The starting design was a 78-residue helical minibinder set against a bacterial adenosylcobinamide kinase. All structures and binding effects here were computed, not measured.

Target sequence: MGSVTLVTGGVRSGKSAYALALANQYPAPLRRFLIATGQALDDEMRERIARHRATRPADFETVEEPLELGAALSAIGNRADIAVLDCLTLWISNLLGQGLSDSAILSQADLLASALQSASFPVVVVSDEVGWGIVPENQLARRFRDLLGWTNQKVAAIADSVVLMVAGCQMRLK

Starting design: SPLAALYQKQVDEVEASDADDDDKFMALLMLLSFKQHPENFAKAANGGEIPDDPAGREAAMVEVLELFYQIIKDFLLS

Here is the predicted structure of the unmutated complex.
């Protein structure tokens, strides 16, 4: 079973850059996968996504999967030496966009945690830290904060490492 | 439409913000996710119900996009 690392942090923390750096620390020919929870759904956004991916320093094979992350991990199978999952924040947003209940979303988070444990390759999971800010005034924002926070806990519980990024610096929480 | 105008205004605001490129990129992806299913986000914010009439549906989607953008700002842009 491969390792699981959760990389979390706030705005401008460097969490995505650090996650990619972890995947790039090995020399070629390492088969690196990026599981992107965003999809290019129109031509303008497709161009932006292509420009963003072109700035990445290594050969990543990108799998666009906004919803079925466990299935994406299974489909990759033994073809990966390491994968970066970017990110849980957008994934929760995507699940809300499907009209799922809180309990259904949290069940999806449990399935993801199980799939991460079962993966035969290392996975670096990117997420955002929540709960340190102002209490949201609206129901949607509270649902989002709670769902993401609980999802982060479920992934952290099965992770081998949890890293908090602050101002480009790493703090290992486990 | 009012929803399309608000969406474009928020895209422009993200592009103009001080956030780094990775945070801007993720914010734009969240806005795109909303654009794909605006009615579901409106229902999520309103206990599963929104008006049936076209004007009421549009107003509900506009209102929730403003709330959703606050999430984007809180988690990705500031």

The binder's second helix lay across the target's Met45, Ile49 and Leu90. Its third helix rested on the target's Leu96 and Gly97, its fourth covered a hydrophobic patch around Leu140 and Phe144, and its first added a salt bridge to Arg48. Each round mutated the parent sequence, meaning the best binder so far.

## Round 1: Phe25 and Ser33

Glutamate in place of Phe25, with valine in place of Ser33, was predicted to strengthen binding. The phenylalanine had leaned on the target's Ile49 and His52. Glutamate kept the Ile49 contact and formed salt bridges with Arg53 and Arg56, plausibly a better match for this basic patch. Valine traded serine's hydrogen bond to the target's Asn94 for packing against it. Neither mutation could be credited alone, and both entered the parent sequence.

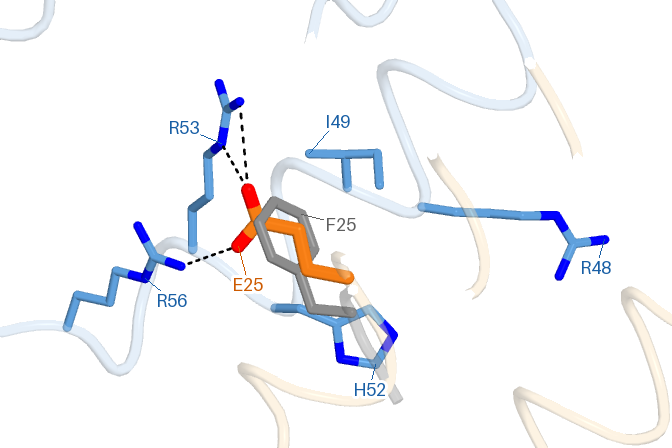
Glutamate (orange) in place of Phe25 (gray), with target residues including Ile49, Arg53 and Arg56 in blue. In every panel, a dashed line is a polar contact in that particular model; the text counts only contacts that most of the models share.

## Round 2: Leu67

Valine in place of Leu67 made no real difference to predicted binding. The shorter side chain still reached the target's Asn138, as leucine had, and the parent sequence was kept.

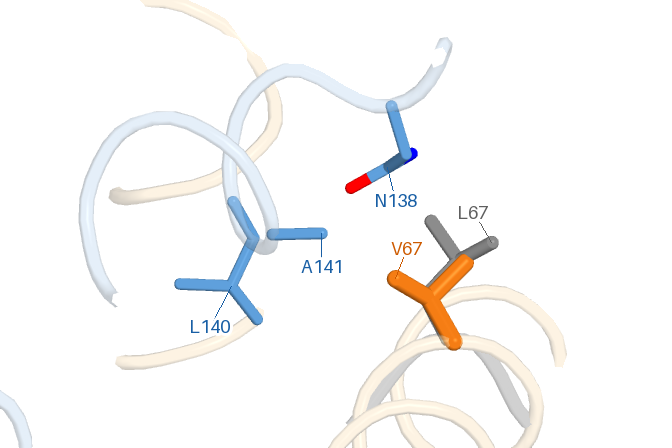
Valine in place of Leu67, near the target's Asn138, Leu140 and Ala141.

## Round 3: Glu15

Alanine in place of Glu15 was a predicted loss. Glutamate had made salt bridges with the target's Arg48 and Arg51 and a hydrogen bond to His52, whereas alanine only grazed Arg48. The binder's Asp12 picked up a bridge to that arginine, apparently too little to compensate.

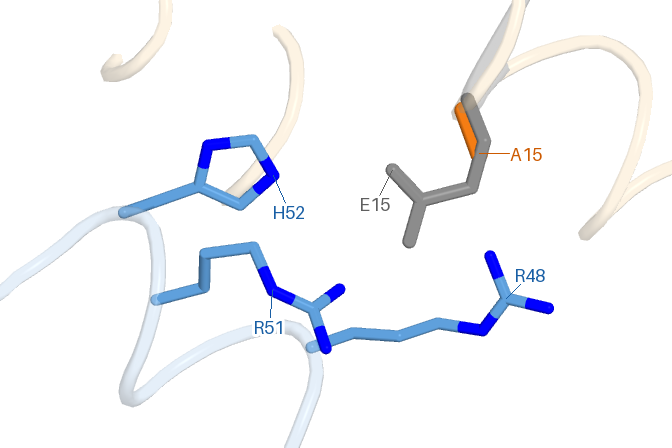
Alanine in place of Glu15, facing the target's Arg48, Arg51 and His52.

## Round 4: Asp18 and Phe68

With isoleucine in place of Asp18 and glutamine in place of Phe68, the design was expected to be a weaker binder. Neither new residue held a lasting contact. Aspartate had only brushed the target's Arg12, while phenylalanine had packed against its Leu140, so the lost ring was the likelier cause, though it was not tested alone.

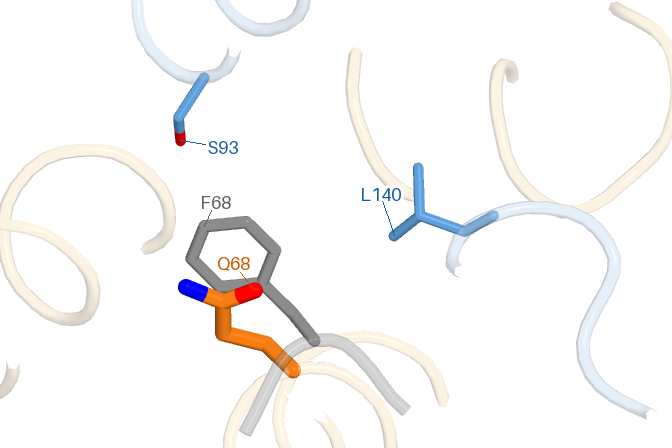
Glutamine in place of Phe68, with the target's Ser93 and Leu140.

## Round 5: Met26

Lysine in place of Met26 was predicted to stabilize the complex. Methionine had sat against the target's Cys87 and Leu90. Lysine still lay along Cys87, and it added a salt bridge to the target's Asp86 and a hydrogen bond to Ser16. A long carbon chain with a charged tip seemed to suit a site offering both nonpolar and polar partners. The mutation joined the parent sequence.

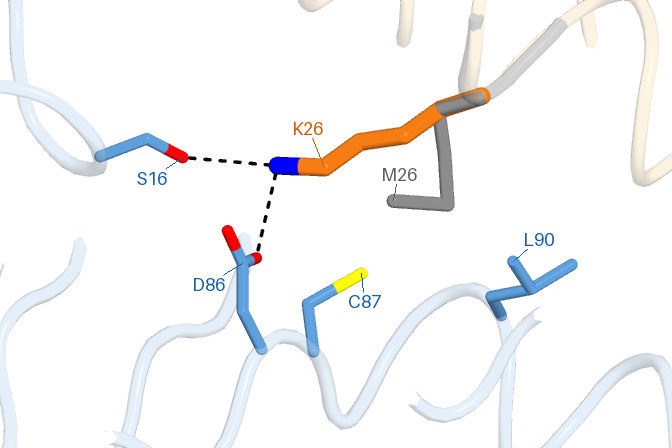
Lysine in place of Met26, among the target's Ser16, Asp86, Cys87 and Leu90.

## Round 6: Val33 and His37

Leucine in place of Val33, together with glutamate in place of His37, was predicted to be harmful. Leucine touched the target's Ser93 as well as Asn94, but glutamate lacked histidine's hydrogen bond to the target backbone at Gly97. The binder's Met30 also came away from the target's Phe144. Either loss might have contributed.

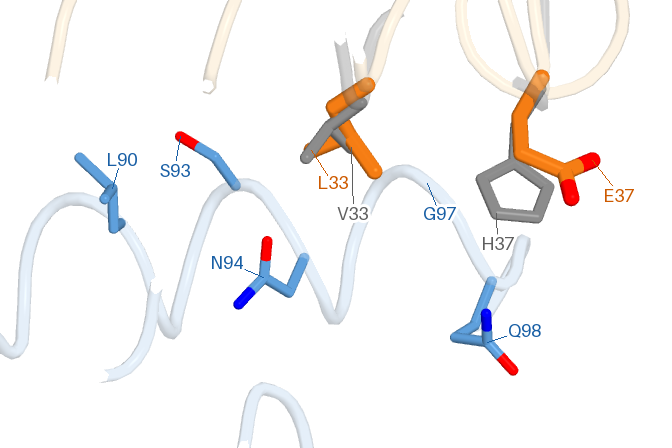
Leucine in place of Val33 and glutamate in place of His37, near the target's Ser93, Asn94 and Gly97.

## Round 7: Phe75 and Ser78

Leucine in place of Phe75 and asparagine in place of Ser78 were predicted to be harmless, though not an improvement. Phenylalanine had spanned the target's Asp128, Val130, Phe144 and Leu148, of which leucine kept only Phe144. A backbone hydrogen bond to the target's Arg12 moved from binder position 78 to Leu77. The parent sequence stood.

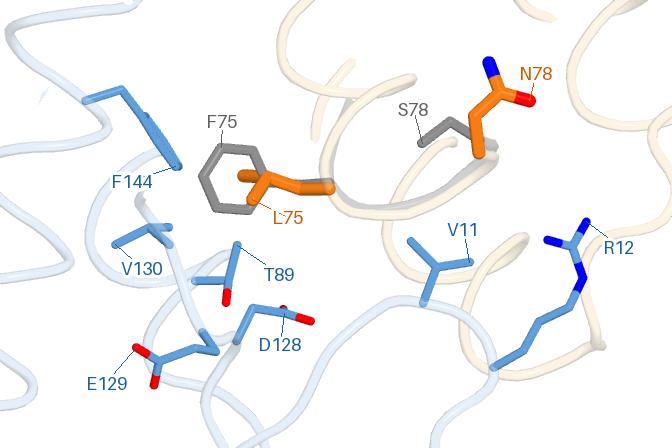
Leucine in place of Phe75 and asparagine in place of Ser78, with the target's Arg12, Val130 and Phe144.

## Round 8: Lys35 and Phe68

Asparagine in place of both Lys35 and Phe68 was predicted to weaken binding. Lysine's salt bridge to the target's Asp42 disappeared, and position 68 hardly reached the target's Leu140. As in round 4, a polar residue at 68 accompanied a setback, but the lost bridge could also have been responsible.

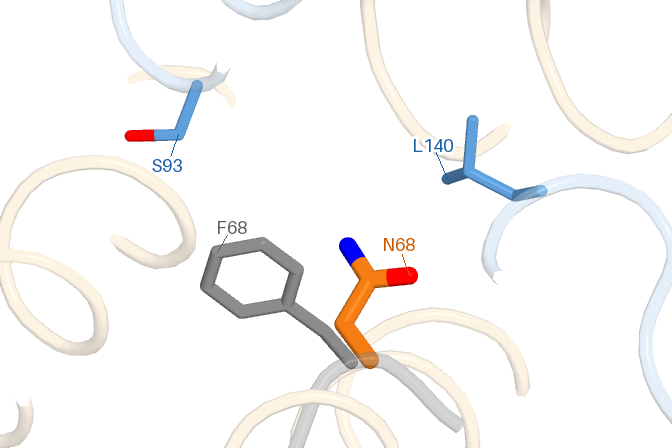
Asparagine in place of Phe68, with the target's Ser93 and Leu140.

## Round 9: Asp18 and Ser78

Glutamine in place of Asp18, with aspartate in place of Ser78, left predicted binding about level. Position 18 gave up its backbone hydrogen bond to the target's Arg12, while position 78 kept its own and the binder's Leu77 gained one, perhaps an even trade. Neither mutation was carried forward.

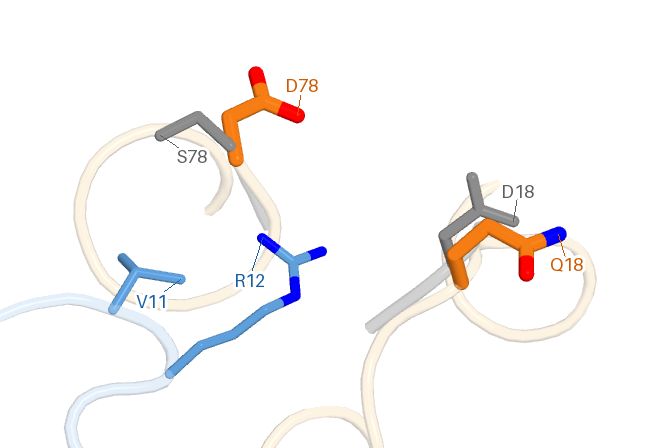
Aspartate in place of Ser78 and glutamine in place of Asp18, around the target's Val11 and Arg12.

## Round 10: Ser78

On its own, asparagine in place of Ser78 was predicted to be neutral and was not kept. The binder's Leu77 again took over the backbone hydrogen bond to the target's Arg12, suggesting that the terminal side chain mattered little.

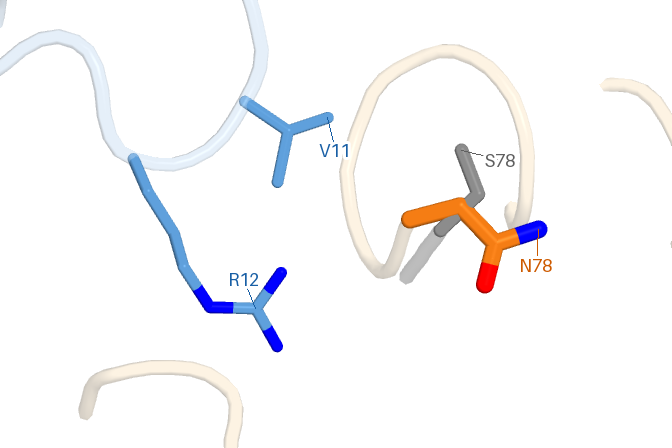
Asparagine in place of Ser78, beside the target's Val11 and Arg12.

## Round 11: Leu29 and Leu76

Arginine in place of Leu29 and phenylalanine in place of Leu76 brought neither a predicted gain nor a loss. Arginine preserved leucine's packing against the target's Gly38, Ile49 and Leu90 and reached Glu64 for a salt bridge, but it also approached the positive Arg53. Those effects may have cancelled. Phenylalanine settled against the target's Thr89, and the parent sequence was unchanged.

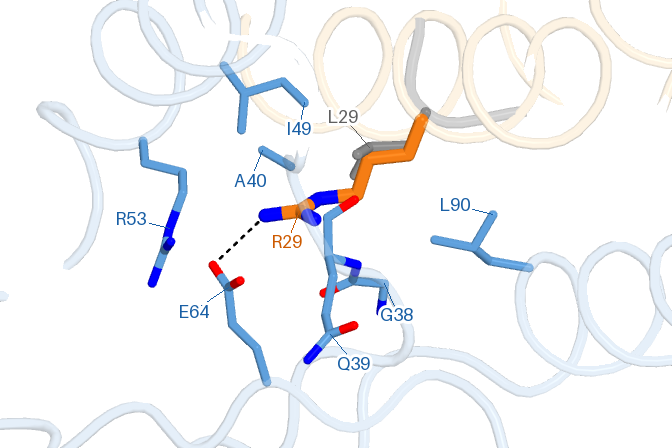
Arginine in place of Leu29, among the target's Gly38, Ile49, Arg53, Glu64 and Leu90.

## Round 12: Asn40

Leucine in place of Asn40 was predicted to destabilize the complex. Asparagine had hydrogen-bonded to the target backbone at Gly97, which a leucine side chain cannot do, and the replacement only skimmed the surface. The binder's His37 lost its bond to the same glycine, so this stretch of backbone probably needed polar partners.

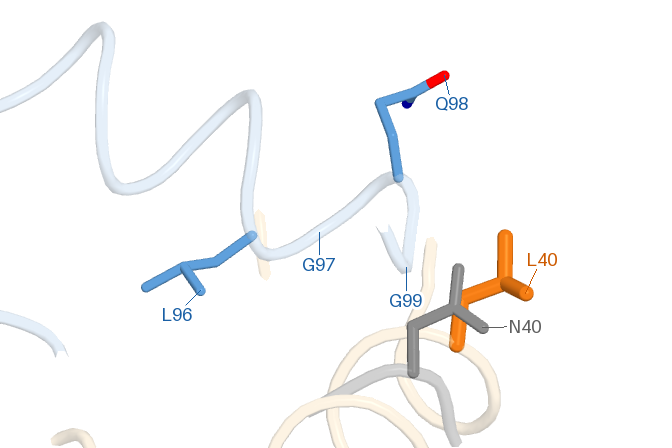
Leucine in place of Asn40, beside the target's Leu96, Gly97 and Gly99.

## Round 13: Asn46

Alanine in place of Asn46 was predicted to be harmless. Neither residue engaged the target from this loop position, and the parent sequence kept its asparagine.

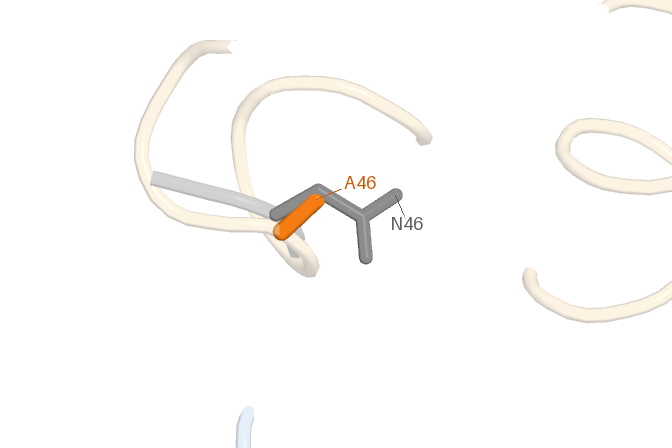
Alanine in place of Asn46, with no target residue near enough to show.

## Round 14: Phe75

Leucine in place of Phe75, this time alone, was expected to bind about as well as the parent sequence, which stayed. Contact again shrank to the target's Phe144. The contacts did not explain why so much packing was dispensable.

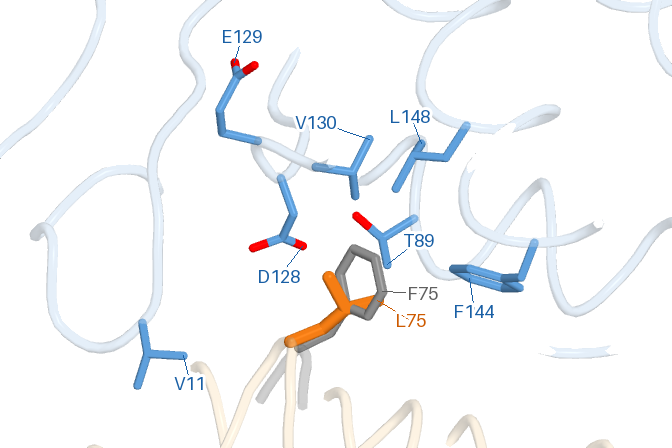
Leucine in place of Phe75, near the target's Asp128, Val130, Phe144 and Leu148.

## Round 15: Lys26 and Phe75

Arginine in place of Lys26, with threonine in place of Phe75, produced no clear predicted change. Arginine retained lysine's links to the target's Ser16, Asp86 and Cys87, though close to the like charge of Lys15. Threonine touched only the target's Asp128. The pair was not adopted, but it suggested that either long, basic residue could serve at 26.

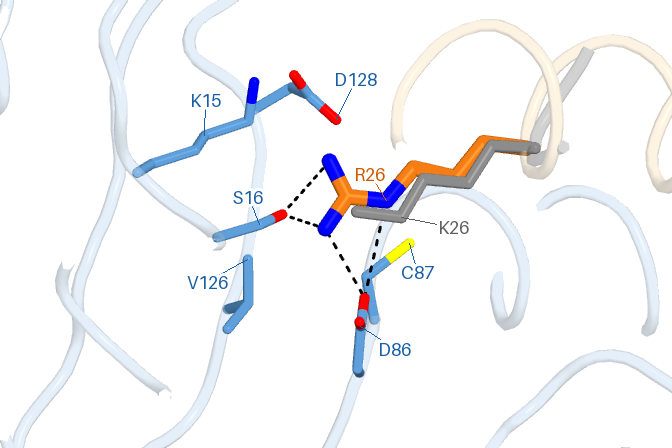
Arginine in place of Lys26, among the target's Lys15, Ser16, Asp86 and Cys87.

## Round 16: Ala19 and Phe41

Glutamate in place of Ala19 and serine in place of Phe41 gave a large predicted loss. Glutamate gained a salt bridge to the target's Arg12, but serine retained none of phenylalanine's packing against the target's Leu96 and Gly97. The binder's Lys26 and Asp22 also lost their hydrogen bonds to the target's Ser16. Removing the ring was the likeliest cause, though the mutations were not separated.

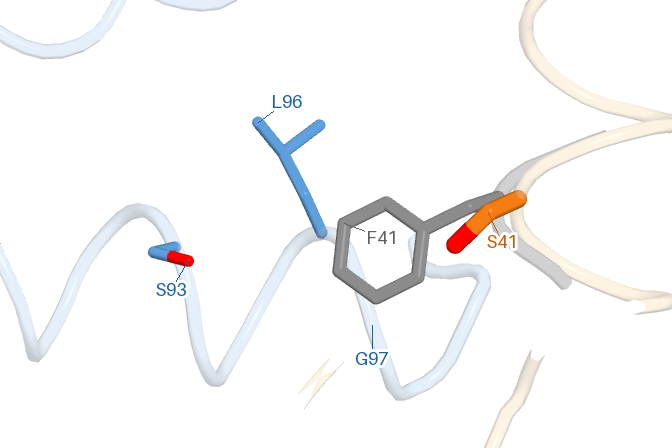
Serine in place of Phe41, with the target's Ser93, Leu96 and Gly97.

## Round 17: Leu28

Methionine in place of Leu28 scarcely altered predicted binding and was not retained. It stayed on the target's Met45 and exchanged Ile49 for Arg48, apparently one adequate fit for another.

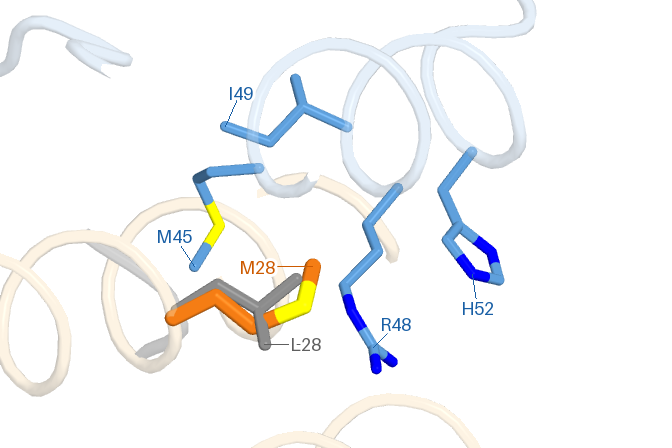
Methionine in place of Leu28, near the target's Met45, Arg48 and Ile49.

## What the target wants

The best design was the parent sequence from round 5, carrying Glu25, Lys26 and Val33. It was expected to be a far stronger binder than the start, and its interface was modelled with confidence.

Final design: SPLAALYQKQVDEVEASDADDDDKEKALLMLLVFKQHPENFAKAANGGEIPDDPAGREAAMVEVLELFYQIIKDFLLS

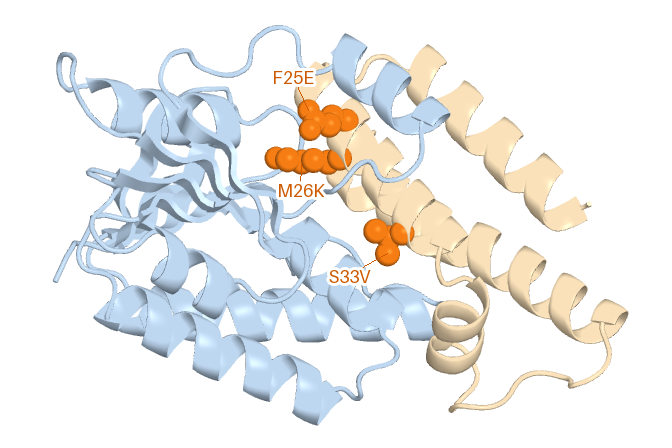
The final complex, with the target in pale blue, the binder in pale orange and the mutated side chains as orange spheres.

The predictions favored matched charges around a hydrophobic core. Acidic residues at binder positions 15 and 25 faced the target's Arg48, Arg51 and Arg53, while a long, basic residue at 26 reached its Asp86. Single mutations supported the choices at 15 and 26, whereas Glu25 and Val33 were favored only as a pair.

Much of the packing came from the binder's Leu28, Leu29, Met30, Leu32, Phe41, Phe68 and Ile71. Paired mutations pointed toward keeping large hydrophobic side chains at 41 and 68. Beside the target's Gly97, the predictions favored side chains able to hydrogen-bond to backbone: asparagine at 40 and, less certainly, histidine at 37.

The changes to avoid, by these predictions, were stripping the acid from 15, making 40 hydrophobic and, probably, putting small or polar residues at 41 or 68. Binder positions 28, 46, 67, 75 and 78 accepted the substitutions tried without a predicted gain, so even a well-connected residue such as Phe75 was not necessarily essential.